# Mutating a minibinder against 6-carboxy-5,6,7,8-tetrahydropterin synthase

The starting design is a 63-residue minibinder that lays four strands against its target, 6-carboxy-5,6,7,8-tetrahydropterin synthase from a Deltaproteobacteria bacterium. All structures and binding outcomes here are computational estimates, and none has been measured.

Target sequence: MFTVYKERIFSAAHQVLEPDGTLEPVHGHNWRLKVHVSARGLDQRAMVIDFHHLDRVMTEVLSPFEGRLLNDVPPFHDTSPTAENVARHLFETIARRIDDDRVRVRRVELWETEDACAIFERPPSGIES

Starting design: MKYYIVTVEDEELEKILEKAKEFLGGDPEVEVIPVHETKKMRLDLYRLTKGDTIINIWVIFPL

Modelled complex:
Amino acid sequence: MFTVYKERIFSAAHQVLEPDGTLEPVHGHNWRLKVHVSARGLDQRAMVIDFHHLDRVMTEVLSPFEGRLLNDVPPFHDTSPTAENVARHLFETIARRIDDDRVRVRRVELWETEDACAIFERPPSGIES
Amino acid sequence: MKYYIVTVEDEELEKILEKAKEFLGGDPEVEVIPVHETKKMRLDLYRLTKGDTIINIWVIFPL
């Protein structure tokens, strides 16, 4: 199985609940998104996916969030924009654009800071959870 | 590209802008993006760009 990835940085603010149930102050982050795409076989160009195509999809998916407060942008006006929820949303949105019979988005890593990352991933084939 | 970030209150903005321009070593391109406003606060993004470096300054203005 082959896996490739691309990274993008986008700048957005968010506001989430603290562990004690109080609302944290608004904070901005330079979010780093890493998208892993897998295939068992290569295409006619010997690729999993064209990196330019993957980059274009990531740009388009991220554009509504760039320079925004995530709490104001669907779906995060209804769902708390935690790193976990943002990572899941980005995974699902990118997978809808990319997934086919050969190619699958396998994993999204979303770095809120240099040392804090939320991961949303598809389990390996044949392992159910 | 190198990305830097700080979140400040409005009273610190002039000081942090001066520090950011000094760090970048000249006159950066400055973009001011209004992000969010309520009756109690305004959030702006100041994006300073020079060369391959971006500094994002998120500014909270209490109202």
């Amino acid at each position: 199985m082959f896996t490739v990835y691309k990274e993008r940085i986008f700048s957005a603010a968010h506001q989430v609940l603290e562990p004690d149930g109080t609302l944290e102050p608004v904070h901005g982050h330079n979010w780093r998104l890493k998208v892993h795409v897998s295939a068992r076989g290569l295409d006619q160009r010997a690729m999993v996916i064209d990196f330019h195509h993957l980059d274009r999809v990531m740009t388009e998916v991220l554009s509504p969030f760039e320079g925004r407060l995530l709490n104001d942008v669907p779906p995060f006006h209804d769902t708390s924009p935690t790193a976990e929820n943002v990572a899941r949303h980005l995974f699902e949105t990118i997978a809808r654009r990319i997934d086919d019979d050969r190619v699958r988005v396998r994993r999204v890593e979303l770095w809120e800071t240099e040392d804090a990352c939320a991961i949303f991933e598809r389990p390996p084939s044949g392992i159910e959870s | 590209m190198k990305y830097y970030i700080v979140t400040v209150e409005d009273e610190e903005l002039e000081k942090i802008l001066e520090k950011a321009k000094e760090f970048l070593g000249g006159d950066p391109e400055v973009e001011v993006i209004p992000v969010h406003e309520t009756k109690k606060m305004r959030l702006d993004l100041y994006r300073l760009t020079k060369g391959d470096t971006i500094i994002n300054i998120w500014v909270i203005f209490p109202l």

On the binder's first strand, Tyr3 rests against target Ile9 and Asn30, the Tyr4 backbone hydrogen-bonds to Asn30, and Ile5 lies along target Gly28, His29 and Asn30. On the second, Val35 meets target Arg68 and Leu69, while His36 touches target Leu69 and hydrogen-bonds to the helical residue Asp72. The third sets Leu43 against target Val26 and pairs Arg47 with target Glu66 in a salt bridge. On the fourth, Asn56 hydrogen-bonds to target Ser11 and Asn30, and Trp58 covers target Ser11, Ala12, Ala13, Gly28 and Gly67.

Each variant mutates the working design, meaning the best binder so far.

## The hydrogen-bonding positions

His36Glu+Asn56Asp is predicted to be deleterious. The original residues bond to target Asp72, Ser11 and Asn30, whereas the variant cannot be placed reliably. Glutamate may repel Asp72, and aspartate lacks asparagine's hydrogen-bond donor, but the two effects cannot be separated.

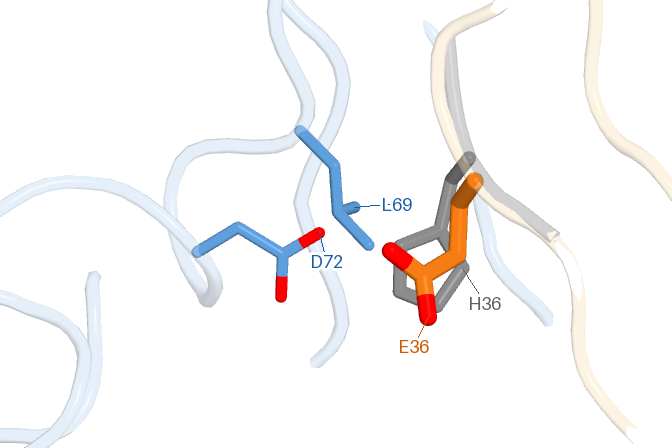
His36Glu beside target Leu69 and Asp72, with the old side chain gray, the new one orange and target residues blue. Only one of the repeated predictions is pictured each time, with dashes for its possible hydrogen bonds; the text goes by what most predictions agree on, which may be fewer bonds.

With Asn56Tyr, the modelled interface deteriorates, and no dependable binding geometry emerges. A bulky ring probably cannot reproduce the small amide's hydrogen bonds to target Ser11 and Asn30.

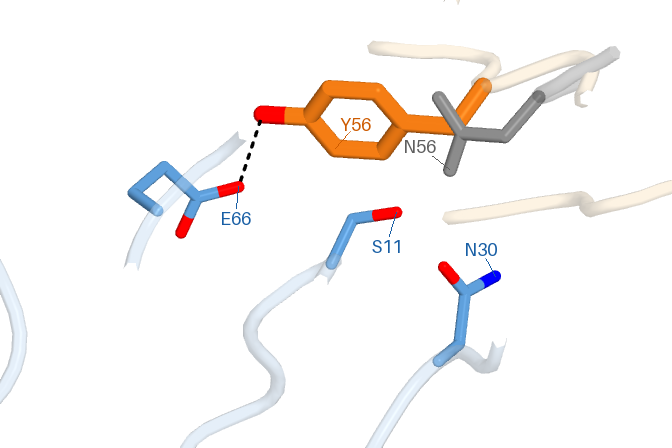
Asn56Tyr with target Ser11, Asn30 and Glu66.

Tyr4Phe is predicted to be neutral, so the starting design stays. This position bonds to target Asn30 through its backbone, which may make the hydroxyl dispensable, although the variant's placement is uncertain.

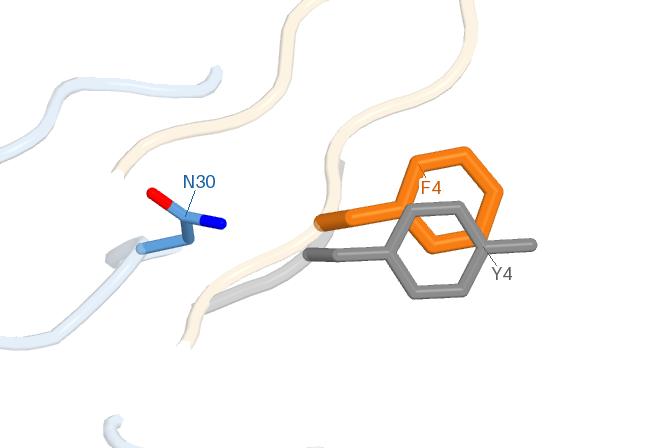
Tyr4Phe near target Asn30.

## Nonpolar contacts on the first and third strands

Ile5Val greatly improves the modelled interface and enters the working design. Valine, one carbon smaller, keeps contact with target His29 and Asn30 but leaves Gly28, whose backbone now hydrogen-bonds to binder Thr7. The smaller side chain plausibly lets the first strand settle more closely against the target's strand.

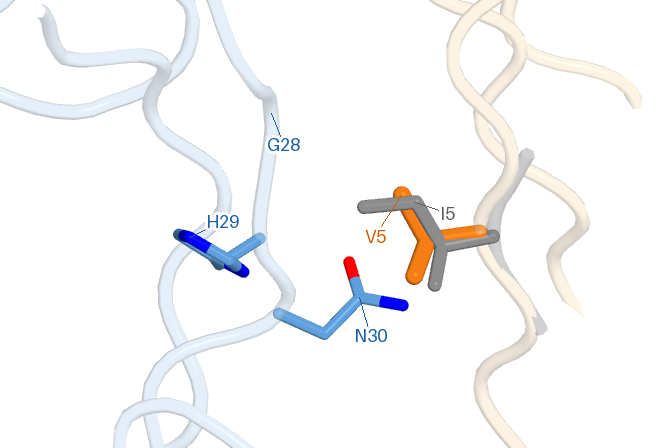
Ile5Val with target Gly28, His29 and Asn30.

The prediction for Leu43Phe is deleterious. In the working design, leucine spans target Val26 and Leu69. Phenylalanine keeps Val26 but trades Leu69 for target Ala13, while binder Thr7 gains contact with target His27. These gains apparently do not make up for leucine's fit between the two loop residues.

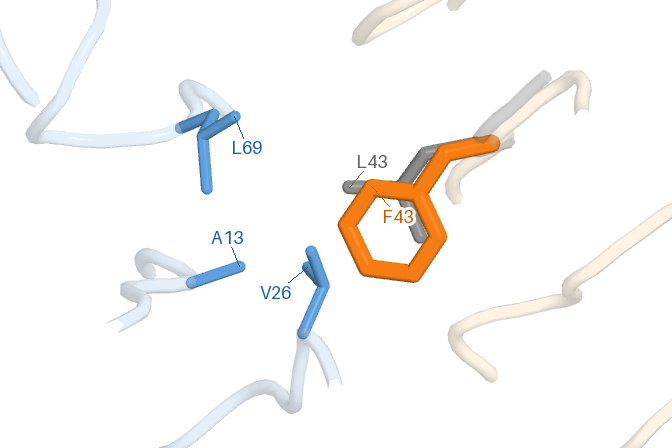
Leu43Phe among target Ala13, Val26 and Leu69.

## The second strand opposite target Asp72

His36Trp is predicted to be strongly deleterious. Histidine lies against target Leu69 while bonding to Asp72, but the variant has no well-defined position. Tryptophan can also donate a hydrogen bond, so its bulk or geometry is the likelier problem.

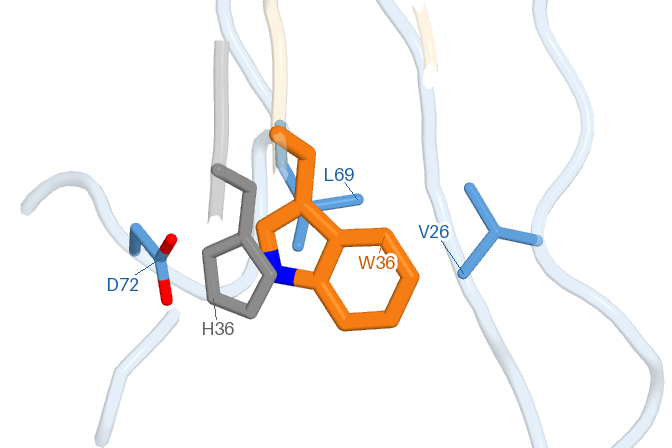
His36Trp with target Val26, Leu69 and Asp72.

With His36Tyr, the modelled interface deteriorates sharply and the placement is again unreliable. Tyrosine's hydroxyl may reach too far from the backbone to replace histidine's bond to target Asp72.

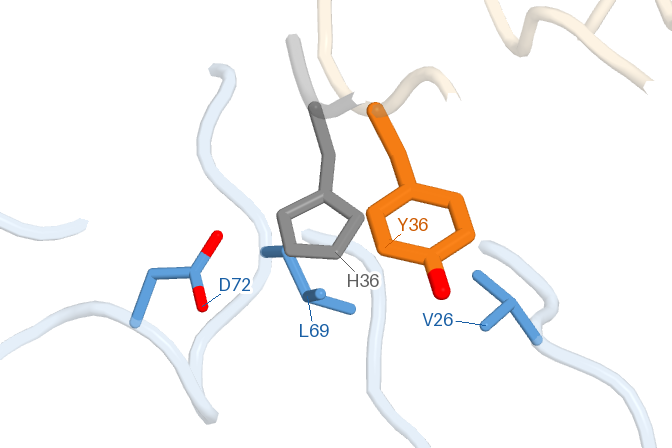
His36Tyr near target Val26, Leu69 and Asp72.

His36Val also has a strongly deleterious predicted effect and leaves the complex unresolved. Valine is compact, but its side chain cannot hydrogen-bond to target Asp72, which suggests that polarity matters here as well as size.

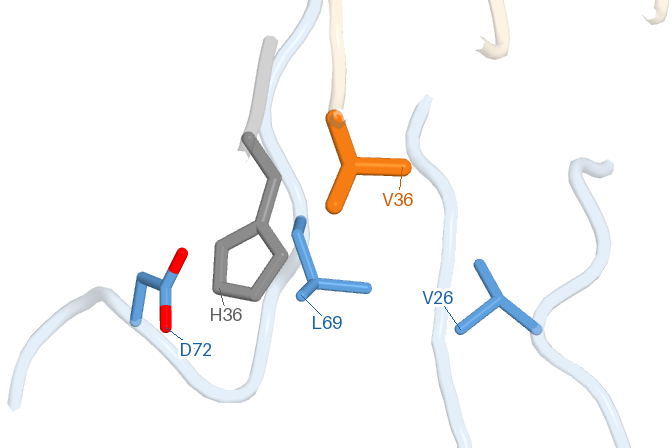
His36Val alongside target Val26, Leu69 and Asp72.

## The third strand and neighboring contacts

Leu43Met makes the modelled interface deteriorate greatly. Methionine retains target Val26 but loses Leu69, as phenylalanine does. Hydrophobicity alone seems insufficient, and leucine's forked tip may be what reaches both partners.

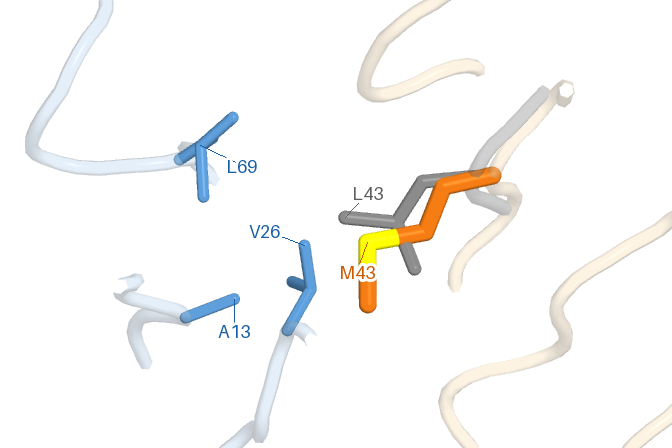
Leu43Met with target Ala13, Val26 and Leu69.

Val5Met+Leu43Met is predicted to be strongly deleterious, and its contacts cannot be assigned with confidence. A long side chain could crowd target His29 and Asn30, where valine sits. However, Leu43Met alone already carries a large predicted penalty, so the share due to Val5Met is unknown.

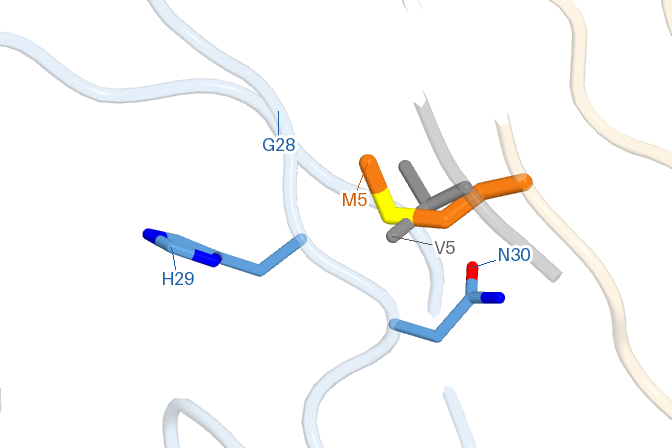
Val5Met with target Gly28, His29 and Asn30.

For Met41Lys, the modelled interface deteriorates. Methionine only grazes target Val26, and lysine makes no lasting contact. A charge may be poorly suited to the edge of this nonpolar patch.

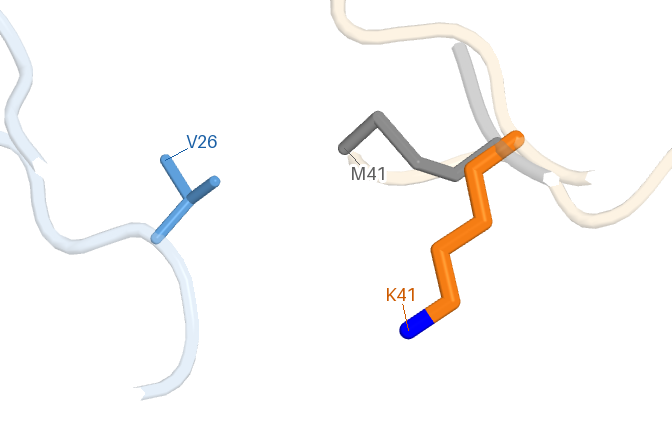
Met41Lys near target Val26.

Leu45Phe+Asn56Gln is predicted to be highly deleterious, with no trustworthy arrangement of the complex. Leu45 brushes target Gly67, and Asn56 bonds to target Ser11 and Asn30. The added ring could crowd the loop, or the longer amide could overshoot its partners, but neither mutation is tested alone.

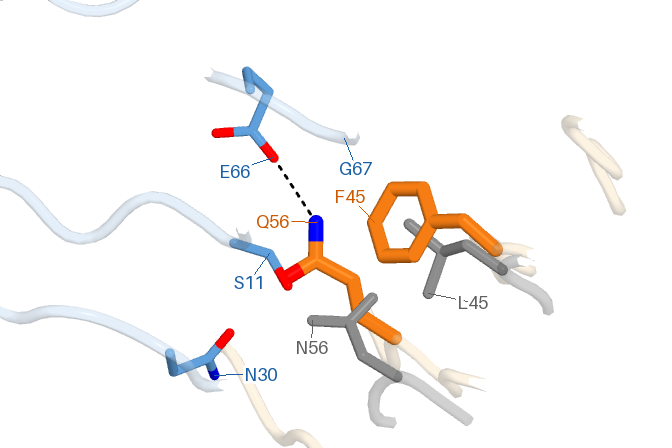
Leu45Phe+Asn56Gln with target Ser11, Asn30, Glu66 and Gly67.

## A binder loop outside the contact surface

Pro28Ala is predicted to be beneficial and joins Ile5Val in the working design. Neither proline nor alanine at this binder loop position touches the target consistently, so the contacts do not explain the gain.

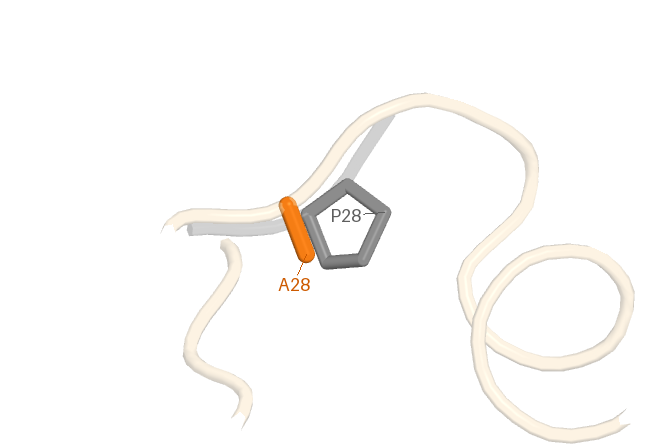
Pro28Ala, with no target residue close enough to be drawn.

## Across the binder's strands

With Val5Leu, the modelled interface deteriorates severely. Valine rests on target Asn30 in the current working design, whereas the leucine variant has no reliable placement. Together with the isoleucine comparison, this suggests a tight space in which even one extra carbon is costly.

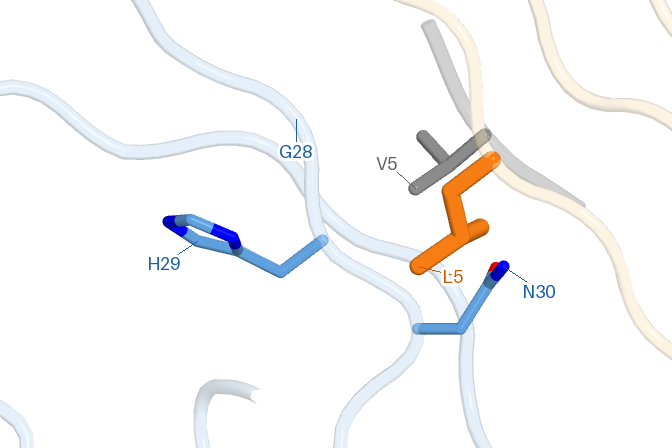
Val5Leu laid onto the earlier design's pose, with target Gly28, His29 and Asn30.

Leu45Lys is predicted to be strongly deleterious. Where leucine only skims target Gly67, lysine lies against it and forms a salt bridge with target Glu66. Binder Arg47, however, loses its own bridge to Glu66. The two positive side chains appear to compete for one partner, so the new ion pair may simply displace a more useful one.

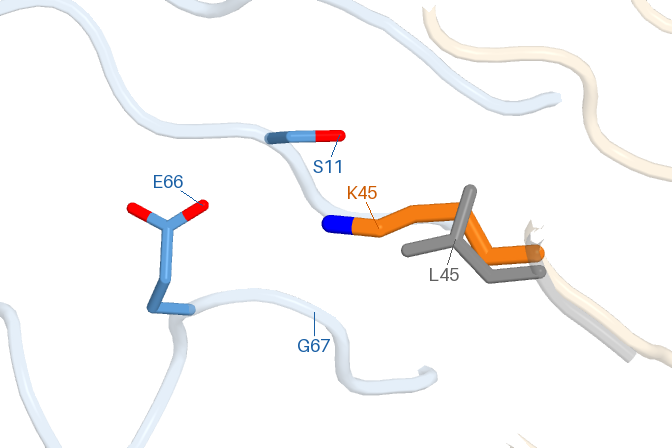
Leu45Lys with target Ser11, Glu66 and Gly67.

Leu13Ala+His36Ser improves the modelled interface, and both mutations are carried forward. Binder position 13, in the first helix, has no persistent target contact before or after. Ser36 gives up histidine's packing against target Asp72 but preserves the hydrogen bond and the Leu69 contact, and binder Met41 now settles against target Val26. This fits a preference for a compact hydrogen-bond donor at position 36, although neither mutation can be credited individually.

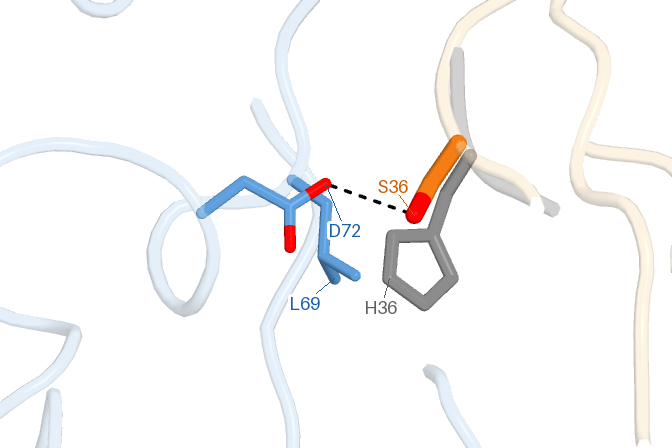
His36Ser beside target Leu69 and Asp72.

Thr7Phe+Leu43Ser has a strongly deleterious predicted effect, and the binder's position becomes uncertain. Thr7 touches target His27 and bonds to the Gly28 backbone, while Leu43 bridges target Val26 and Leu69. Losing either the threonine hydroxyl or the leucine's nonpolar surface could account for the result.

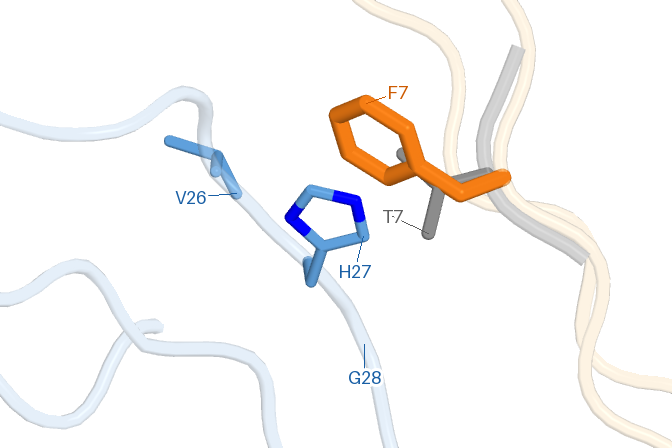
Thr7Phe laid onto the earlier design's pose, with target Val26, His27 and Gly28.

## The target loop from Glu66 to Leu69

With Val35Ile+Arg47Gln, the modelled interface deteriorates. Isoleucine keeps valine's contacts with target Arg68 and Leu69, but glutamine loses the salt bridge to target Glu66, and binder Trp58 loses a contact it now has with Arg68 in the working design. The missing charge is a plausible cause, though Val35Ile may contribute.

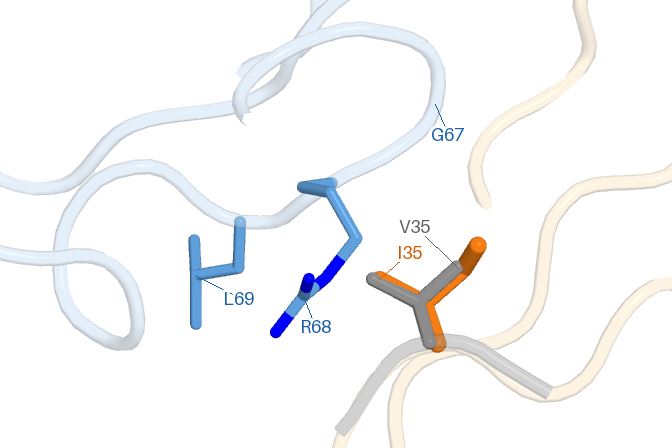
Val35Ile with target Gly67, Arg68 and Leu69.

Arg47Tyr is predicted to be deleterious. The salt bridge to target Glu66 disappears, and tyrosine finds no stable contact in its place. This single mutation supports the inference that a positive charge is useful at position 47.

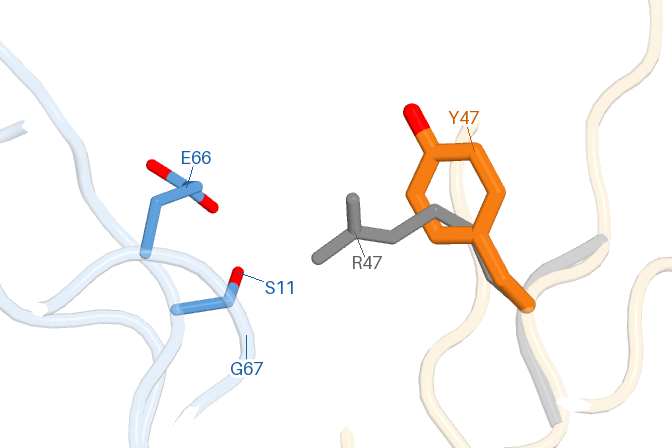
Arg47Tyr with target Ser11, Glu66 and Gly67.

## The whole interface

The best design overall is Ile5Val+Leu13Ala+Pro28Ala+His36Ser. Its modelled interface improves greatly on that of the starting design and is predicted with confidence.

Final design: MKYYVVTVEDEEAEKILEKAKEFLGGDAEVEVIPVSETKKMRLDLYRLTKGDTIINIWVIFPL

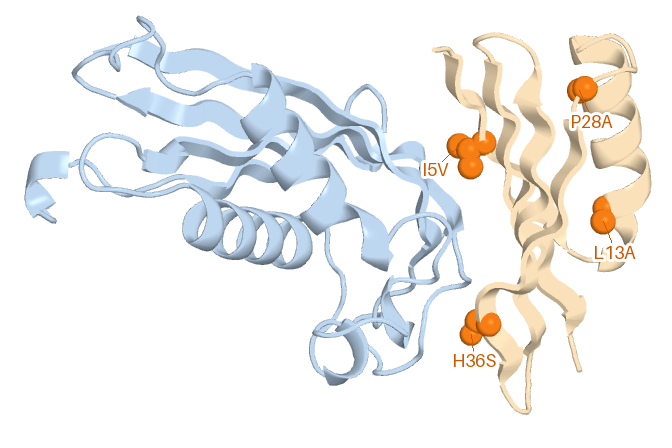
The final complex, with the target pale blue, the binder pale orange and the side chains that differ from the start as orange spheres.

The predictions favor a binder whose first strand fits closely along target His27 to Asn30. Valine suits binder position 5, where it finally rests on target Gly28, flanked by the hydrogen bonds of Thr7 and the Tyr4 backbone. Leucine is preferred at position 43, spanning target Val26 and Leu69, with nonpolar Met41 beside it. Binder Tyr3, Val35 and Trp58 supply further packing, though no variant isolates their contributions.

The favored polar contacts are a compact donor such as serine at position 36 for target Asp72, arginine at 47 for target Glu66, and asparagine at 56 for target Ser11 and Asn30. The predictions argue against side chains larger than valine at position 5, large aromatic or nonpolar ones at 36, and a bulky ring at 56. They also disfavor replacements at 43 that give up target Leu69, uncharged residues at 47, and lysine at either 41 or 45.